Mutating a minibinder against a dinitrogenase iron-molybdenum cofactor biosynthesis protein

The target is the dinitrogenase iron-molybdenum cofactor biosynthesis protein from Desulfurobacteriaceae.

Target sequence: MKVAVPILDTEVQGKKLVNAHFGKSNYFAIVDIATEKLEVVKNPGLHLERGRGMLIADMFSEKNVKAVLVKEMGPGSFDKIRNILGIKVYLIPPQVKFLDDAIKKFKKGELEELLEPNEDRH

Starting binder sequence: MTLIEKIRLLEKLIKKYGAEGDNPLLRAYLYVKKRARTKEEKALVARAKREFIEVLKEAEEREKAQ

Here is the predicted structure of the unmutated complex.
Amino acid sequence: MKVAVPILDTEVQGKKLVNAHFGKSNYFAIVDIATEKLEVVKNPGLHLERGRGMLIADMFSEKNVKAVLVKEMGPGSFDKIRNILGIKVYLIPPQVKFLDDAIKKFKKGELEELLEPNEDRH
Amino acid sequence: MTLIEKIRLLEKLIKKYGAEGDNPLLRAYLYVKKRARTKEEKALVARAKREFIEVLKEAEEREKAQ
Repeated sequence: MKVAVPILDTEVQGKKLVNAHFGKSNYFAIVDIATEKLEVVKNPGLHLERGRGMLIADMFSEKNVKAVLVKEMGPGSFDKIRNILGIKVYLIPPQVKFLDDAIKKFKKGELEELLEPNEDRH
Repeated sequence: MTLIEKIRLLEKLIKKYGAEGDNPLLRAYLYVKKRARTKEEKALVARAKREFIEVLKEAEEREKAQ
């Protein structure tokens, strides 16, 4: 099972950090839960404002991503990832900063599934 | 229909409807991409994706010029 997480460009003491921003994240970590292998992928949509979500979704489909861990996701991305691709979206608690900690919580079933976009519209 | 013919049809539909960001077009794109095996099939899928991006980019430019 492969899981995608937006990550920052920078690390702290060699540890990868979760990016609070999904769509404009420069990189995604693709983690195979069974093997624990990590692949770092550049965001394929950085050069496009309107089609960015489509290109991210296309890449997640190509990599066989089944879940995405985020701090937030807007309605456009959520529609493509959850509604079209059936990729489940899980929330990373605000206090969780490191990729490894987010993955640990996911493996323990401690992350809540996001069933609708959580970016403020109103 | 052959896979090649499906990809060519997808390109036509992208030109006509792609600016709307249409979910059926994304599903069709994912279907053909998943089944593309030969170098020619993969090249046509890549071309369809570029066309989709160009159509969306042109729509963004029109909105900005408004």

Every structure and binding outcome here is predicted by computation, and none is measured.

1. The predicted affinity of the L26->T, L56->E candidate comes out about even with that of the starting design, which remains the running best. On binder helix 2, the smaller threonine still rests against target M54 and K80. On helix 3, position 56 goes from grazing target R50, G51 and M54 to leaning on L48. Neither position seems to require leucine.

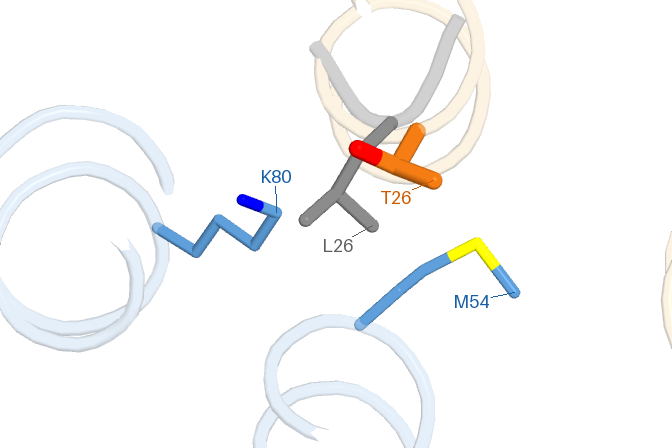
L26->T beside target M54 and K80, with the old binder laid onto the new pose (old side chain gray, new orange, target residues blue). The close-ups each come from a single predicted structure, whose polar contacts are dashed; a bond that most other predictions lack is treated as absent in the text.

2. L30->K with E63->Q is expected to lower affinity sharply, and no reliable complex emerges. In the running best, L30 sits against target L85 and E63 forms a salt bridge with target R50. Putting a charge on a hydrophobic patch could hurt, as could removing the ion pair, but this candidate cannot separate the two.

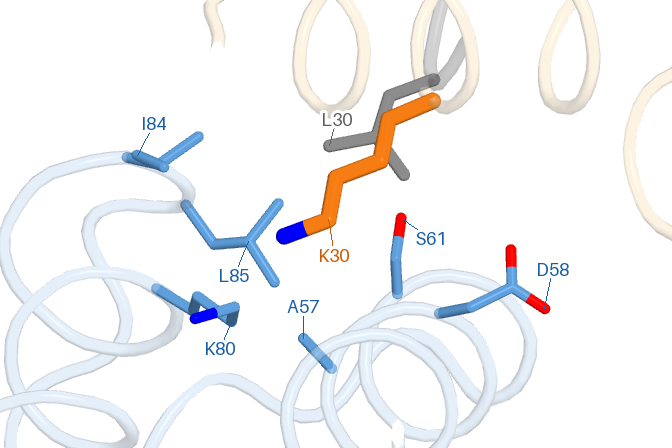
L30->K laid onto the earlier pose, near target A57, D58, S61, K80, I84 and L85.

3. For the F52->E, K57->V candidate, modelled binding is far weaker than that of the running best. The original helix 3 residues touch target M54 and L48, respectively, and the mutant cannot be placed with confidence. A carboxylate is probably a poor partner for methionine, though either mutation may contribute.

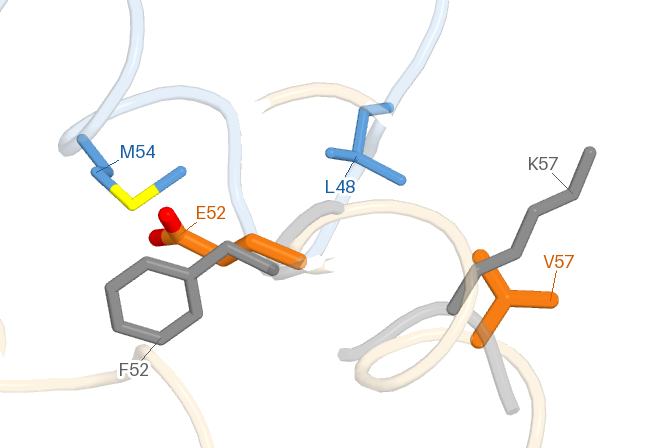
F52->E and K57->V laid onto the earlier pose, near target L48 and M54.

4. With K33->H and A59->V, predicted engagement of the target wanes. K33, on binder helix 2, makes salt bridges with target D58 and E62 and a hydrogen bond to the D58 backbone, whereas binder A59 only brushes target R50. The mutant's pose is uncertain, so neither mutation can be singled out.

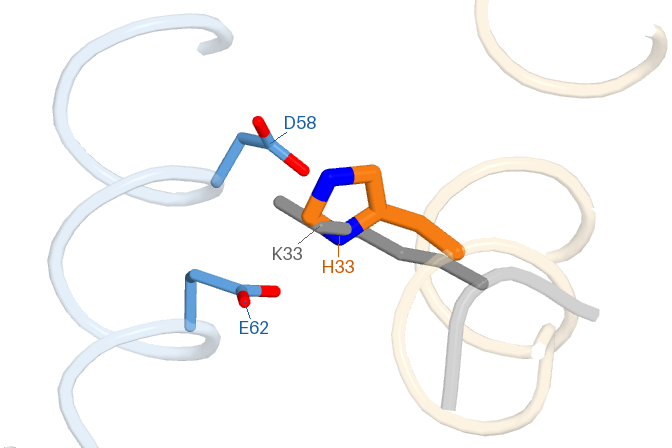
K33->H laid onto the earlier pose, near target D58 and E62.

5. The D22->E mutant looks like a large improvement in the prediction. On helix 2, aspartate makes no steady contact, but glutamate lies against target K80 and forms a salt bridge with it. The charge is the same, so the extra methylene probably supplies the reach. This becomes the running best.

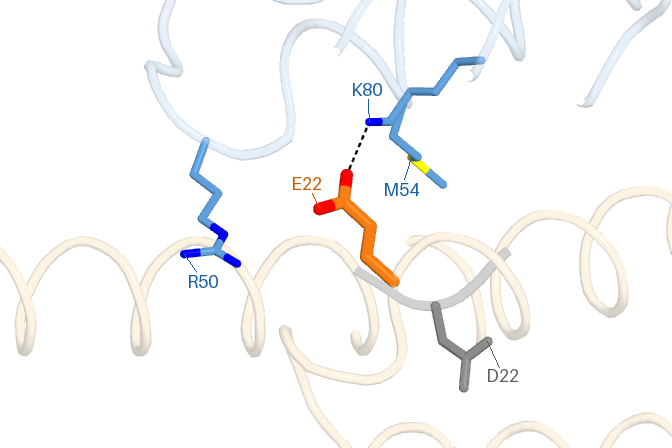
D22->E with target R50, M54 and K80.

6. Given L56->N, computed binding stays about level, and the mutation is not kept. Asparagine rests on target R50 just as leucine does in the running best, suggesting that this contact accepts a polar side chain.

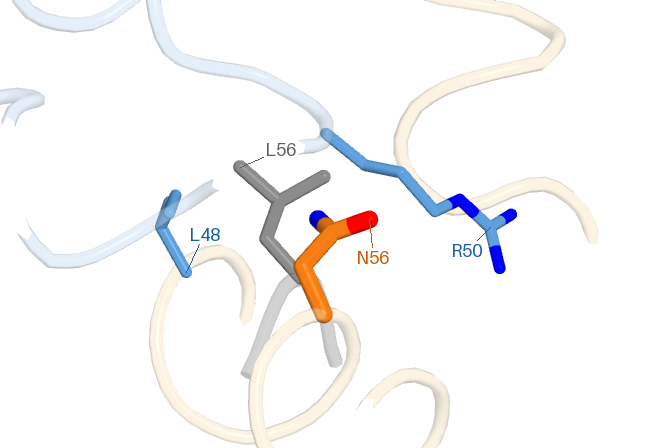
L56->N near target L48 and R50, with the old binder laid onto the new pose.

7. Set against the running best, the predicted affinity of K33->R comes out behind. Arginine keeps the hydrogen bond and salt bridge to target D58 and adds a hydrogen bond to target S61, but touches E62 without pairing with its charge. The bulkier head group may fit less well, despite the new contacts.

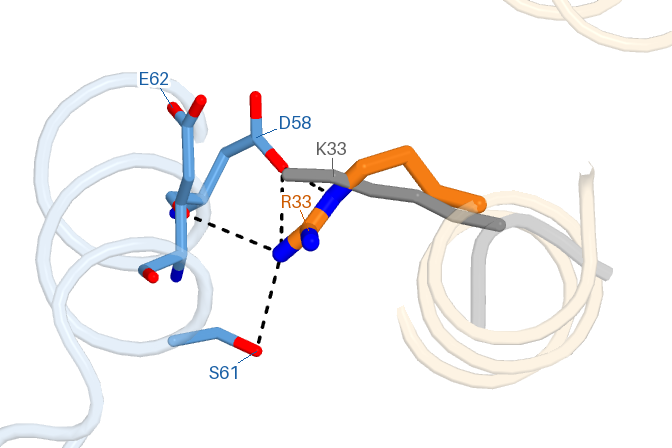
K33->R with target D58, S61 and E62.

8. G21->K with E51->V is expected to raise affinity, and both are carried forward. Neither binder position, 21 in a loop or 51 on helix 3, contacts the target steadily before or after. Elsewhere, the backbone of binder A19 gains a hydrogen bond to target R50 and binder L56 meets target M54, while binder E22 loses its packing against target K80. The benefit seems indirect and cannot be assigned to either mutation.

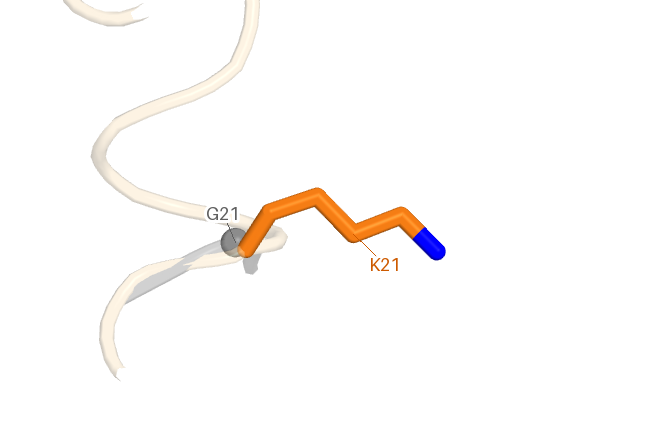
G21->K, with no target residue close enough to draw.

9. The I53->P candidate has far weaker predicted binding than the running best, with no dependable pose. Isoleucine nestles against target L48 and L55. Proline offers less hydrophobic reach and lacks the backbone NH a helix needs, so it may also distort helix 3.

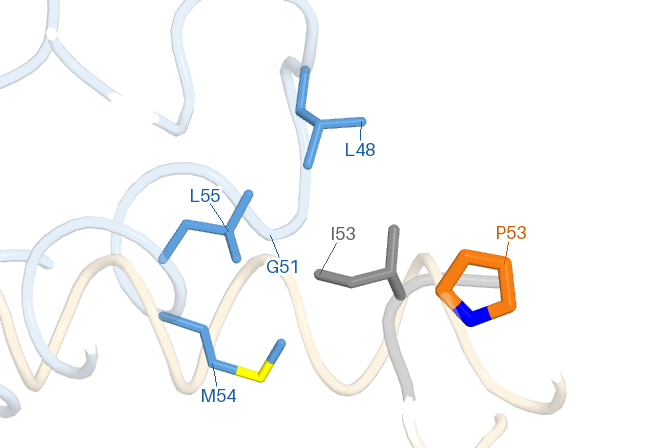
I53->P laid onto the earlier pose, near target L48, G51, M54 and L55.

10. With F52->I, modelled engagement falls off steeply. Isoleucine still touches target M54, but binder L56 no longer does, and hydrogen bonds disappear from binder Y29 to target D58 and from binder E60 to the target R50 backbone. Hydrophobicity alone appears insufficient, and the ring may help position the surrounding interface.

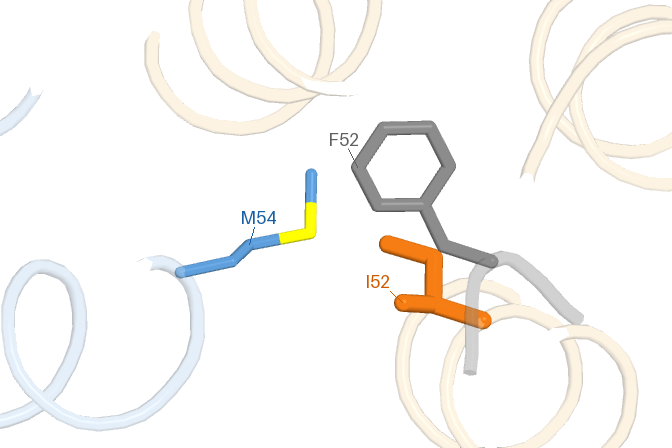
F52->I with target M54.

11. K33->R, now in the design carrying K21 and V51, looks like a step backward in predicted binding. Again arginine holds target D58 and reaches S61 but gives up the E62 salt bridge. Binder L56 also leaves target M54. Seeing the penalty in two backgrounds strengthens the case that arginine fits poorly.

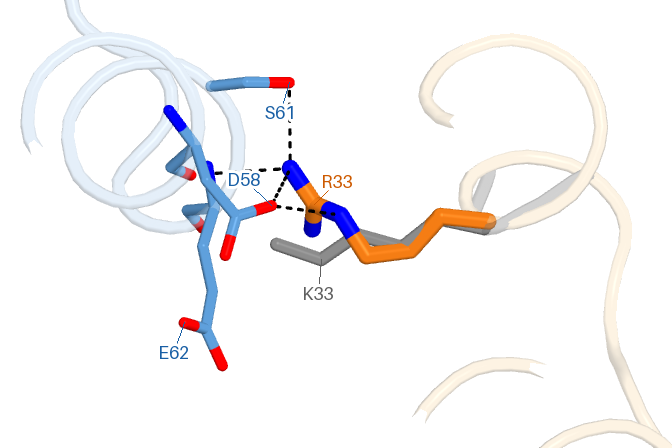
K33->R beside target D58, S61 and E62.

12. Given K33->I, predicted binding drops sharply. Lysine's hydrogen bond and salt bridges vanish, and isoleucine only skims target D58 and S61. Binder E60 also ends up near the like-charged target E49. A likely cause is that a nonpolar side chain cannot donate a hydrogen bond to this acidic patch.

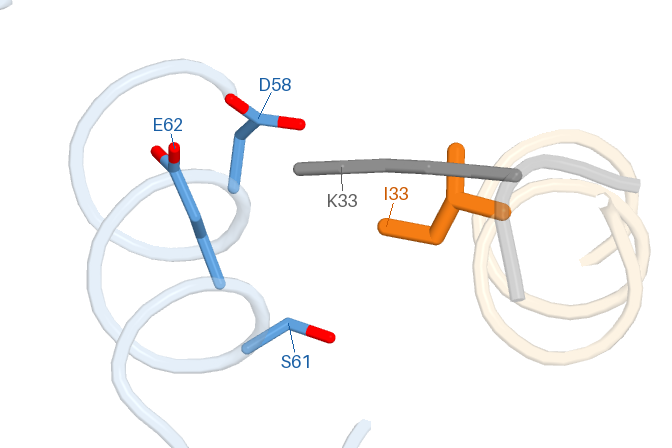
K33->I with target D58, S61 and E62.

13. The computed affinity of F52->V comes out far behind the running best. Valine scarcely reaches target M54, and binder Y29 and K33 both lose their hydrogen bonds to target D58. New packing elsewhere, including binder L26 on target I84, does not compensate. As with isoleucine, removing the ring seems to unsettle its neighbours.

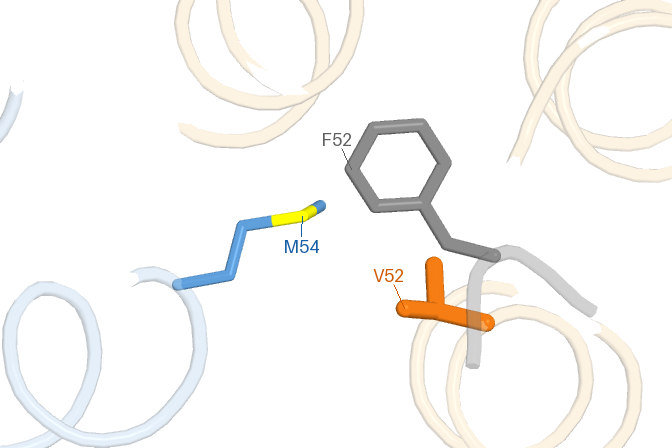
F52->V with target M54.

14. A19->V with L56->E is expected to lower affinity greatly. On helix 1, position 19 loses its backbone hydrogen bond to target R50. Position 56 trades target M54 for G51 and forms a salt bridge with R50, while binder E22 loses its own bridge to that arginine. The tolerance of L56->E in candidate 1 casts suspicion on valine, but that design lacks E22, so competition for R50 is also plausible.

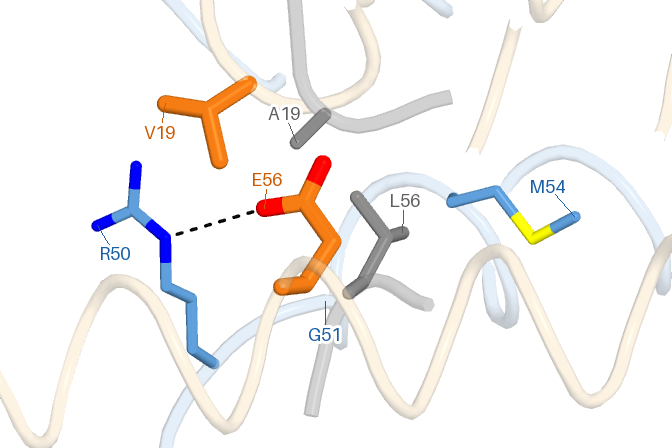
A19->V and L56->E with target R50, G51 and M54.

15. For K57->Q, predicted binding is stronger, making this the running best. Glutamine lies against target L48 as lysine does, and binder L56 loses touch with target M54, so the contacts do not explain the gain. A neutral side chain may simply be easier to accommodate beside leucine.

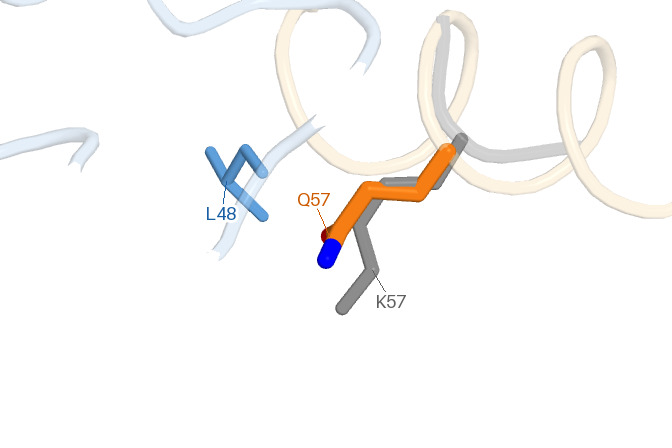
K57->Q with target L48.

16. With I53->H, computed engagement weakens greatly. Isoleucine here fits among target L48, G51, M54 and L55, whereas histidine retains only L48. Binder R27 also loses its hydrogen bond to the target N83 backbone. A flat, polar ring appears ill suited to this hydrophobic surface.

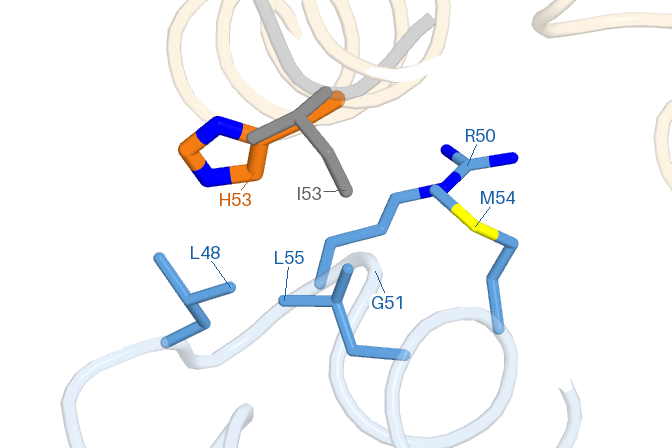
I53->H with target L48, R50, G51, M54 and L55.

17. K33->H on its own looks like a wash in the prediction, so lysine stays. Histidine gives up the salt bridges to target D58 and E62 but makes a hydrogen bond to D58. A well-fitting donor may therefore matter more than charge, and the setback in candidate 4 may reflect A59->V or the different background.

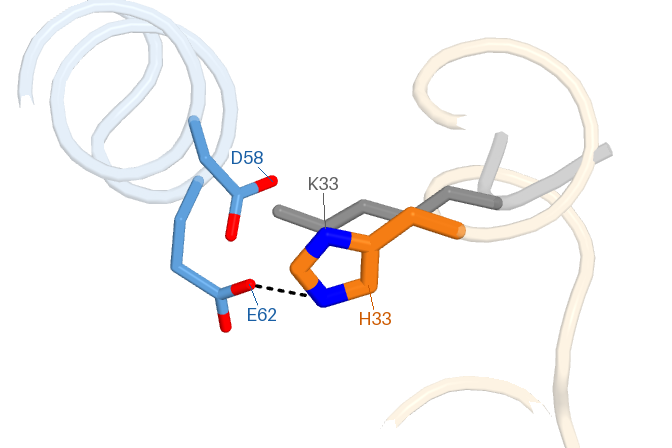
K33->H with target D58 and E62.

18. Given L26->H and Y29->R, modelled binding drops steeply, leaving no trustworthy pose. In the running best, L26 lies on target M54 and K80, while Y29 rests against target D58 and hydrogen-bonds to it. Either helix 2 mutation could spoil the fit, even though arginine's charge would seem to suit an aspartate.

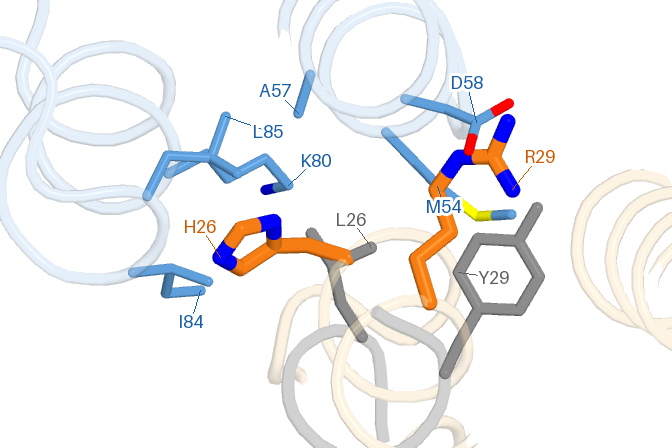
L26->H and Y29->R laid onto the earlier pose, near target M54, A57, D58, K80, I84 and L85.

19. The predicted affinity of K33->L comes out far behind the running best. Leucine leans on target E62 but makes none of lysine's polar bonds, and a new contact between binder Y29 and target M54 does not make up for it. As with isoleucine, the missing hydrogen bond to target D58 is a likely cause.

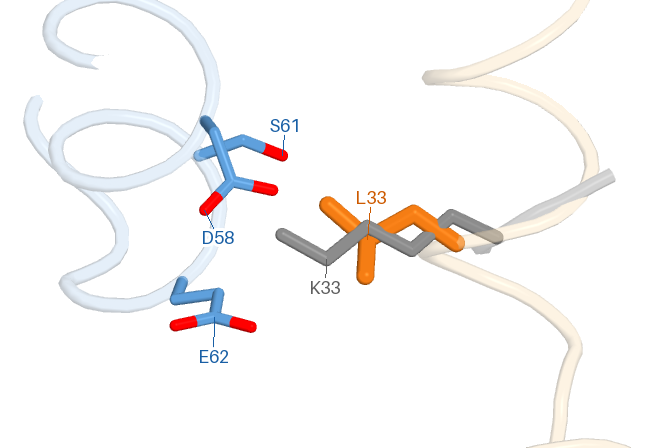
K33->L with target D58, S61 and E62.

The overall best is candidate 15, which carries G21->K, D22->E, E51->V and K57->Q and is predicted to bind far better than the starting design.

Final binder sequence: MTLIEKIRLLEKLIKKYGAEKENPLLRAYLYVKKRARTKEEKALVARAKRVFIEVLQEAEEREKAQ

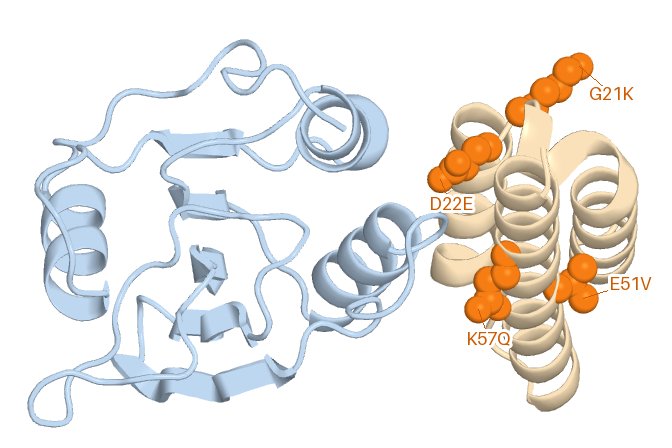
The final complex, with the target pale blue, the binder pale orange and the side chains that differ from the start as orange spheres.

The predictions favor a binder with a hydrophobic core of contacts flanked by well-placed polar groups. On helix 3, they favor aromatic F52 against target M54 and aliphatic I53 among target L48, G51, M54 and L55, with glutamine preferred to lysine at binder position 57. On helix 2, they favor E22, long enough to pair with target K80 and R50, and lysine or histidine at 33 to hydrogen-bond with target D58. Binder Y29 and K49 also engage D58, while binder N23, R27 and L30 cover target I84 and L85, though none of these is tested alone. Binder K21 and V51 are favored as a pair, and positions 26 and 56 accept some polar replacements.

In the binder, the predictions argue against smaller aliphatic residues at 52, proline or histidine at 53, and arginine or aliphatic residues at 33. They also suggest caution with a charge at 30 or 52 and with disturbing the contacts of A19 and E22 with target R50, although that evidence comes only from paired mutations.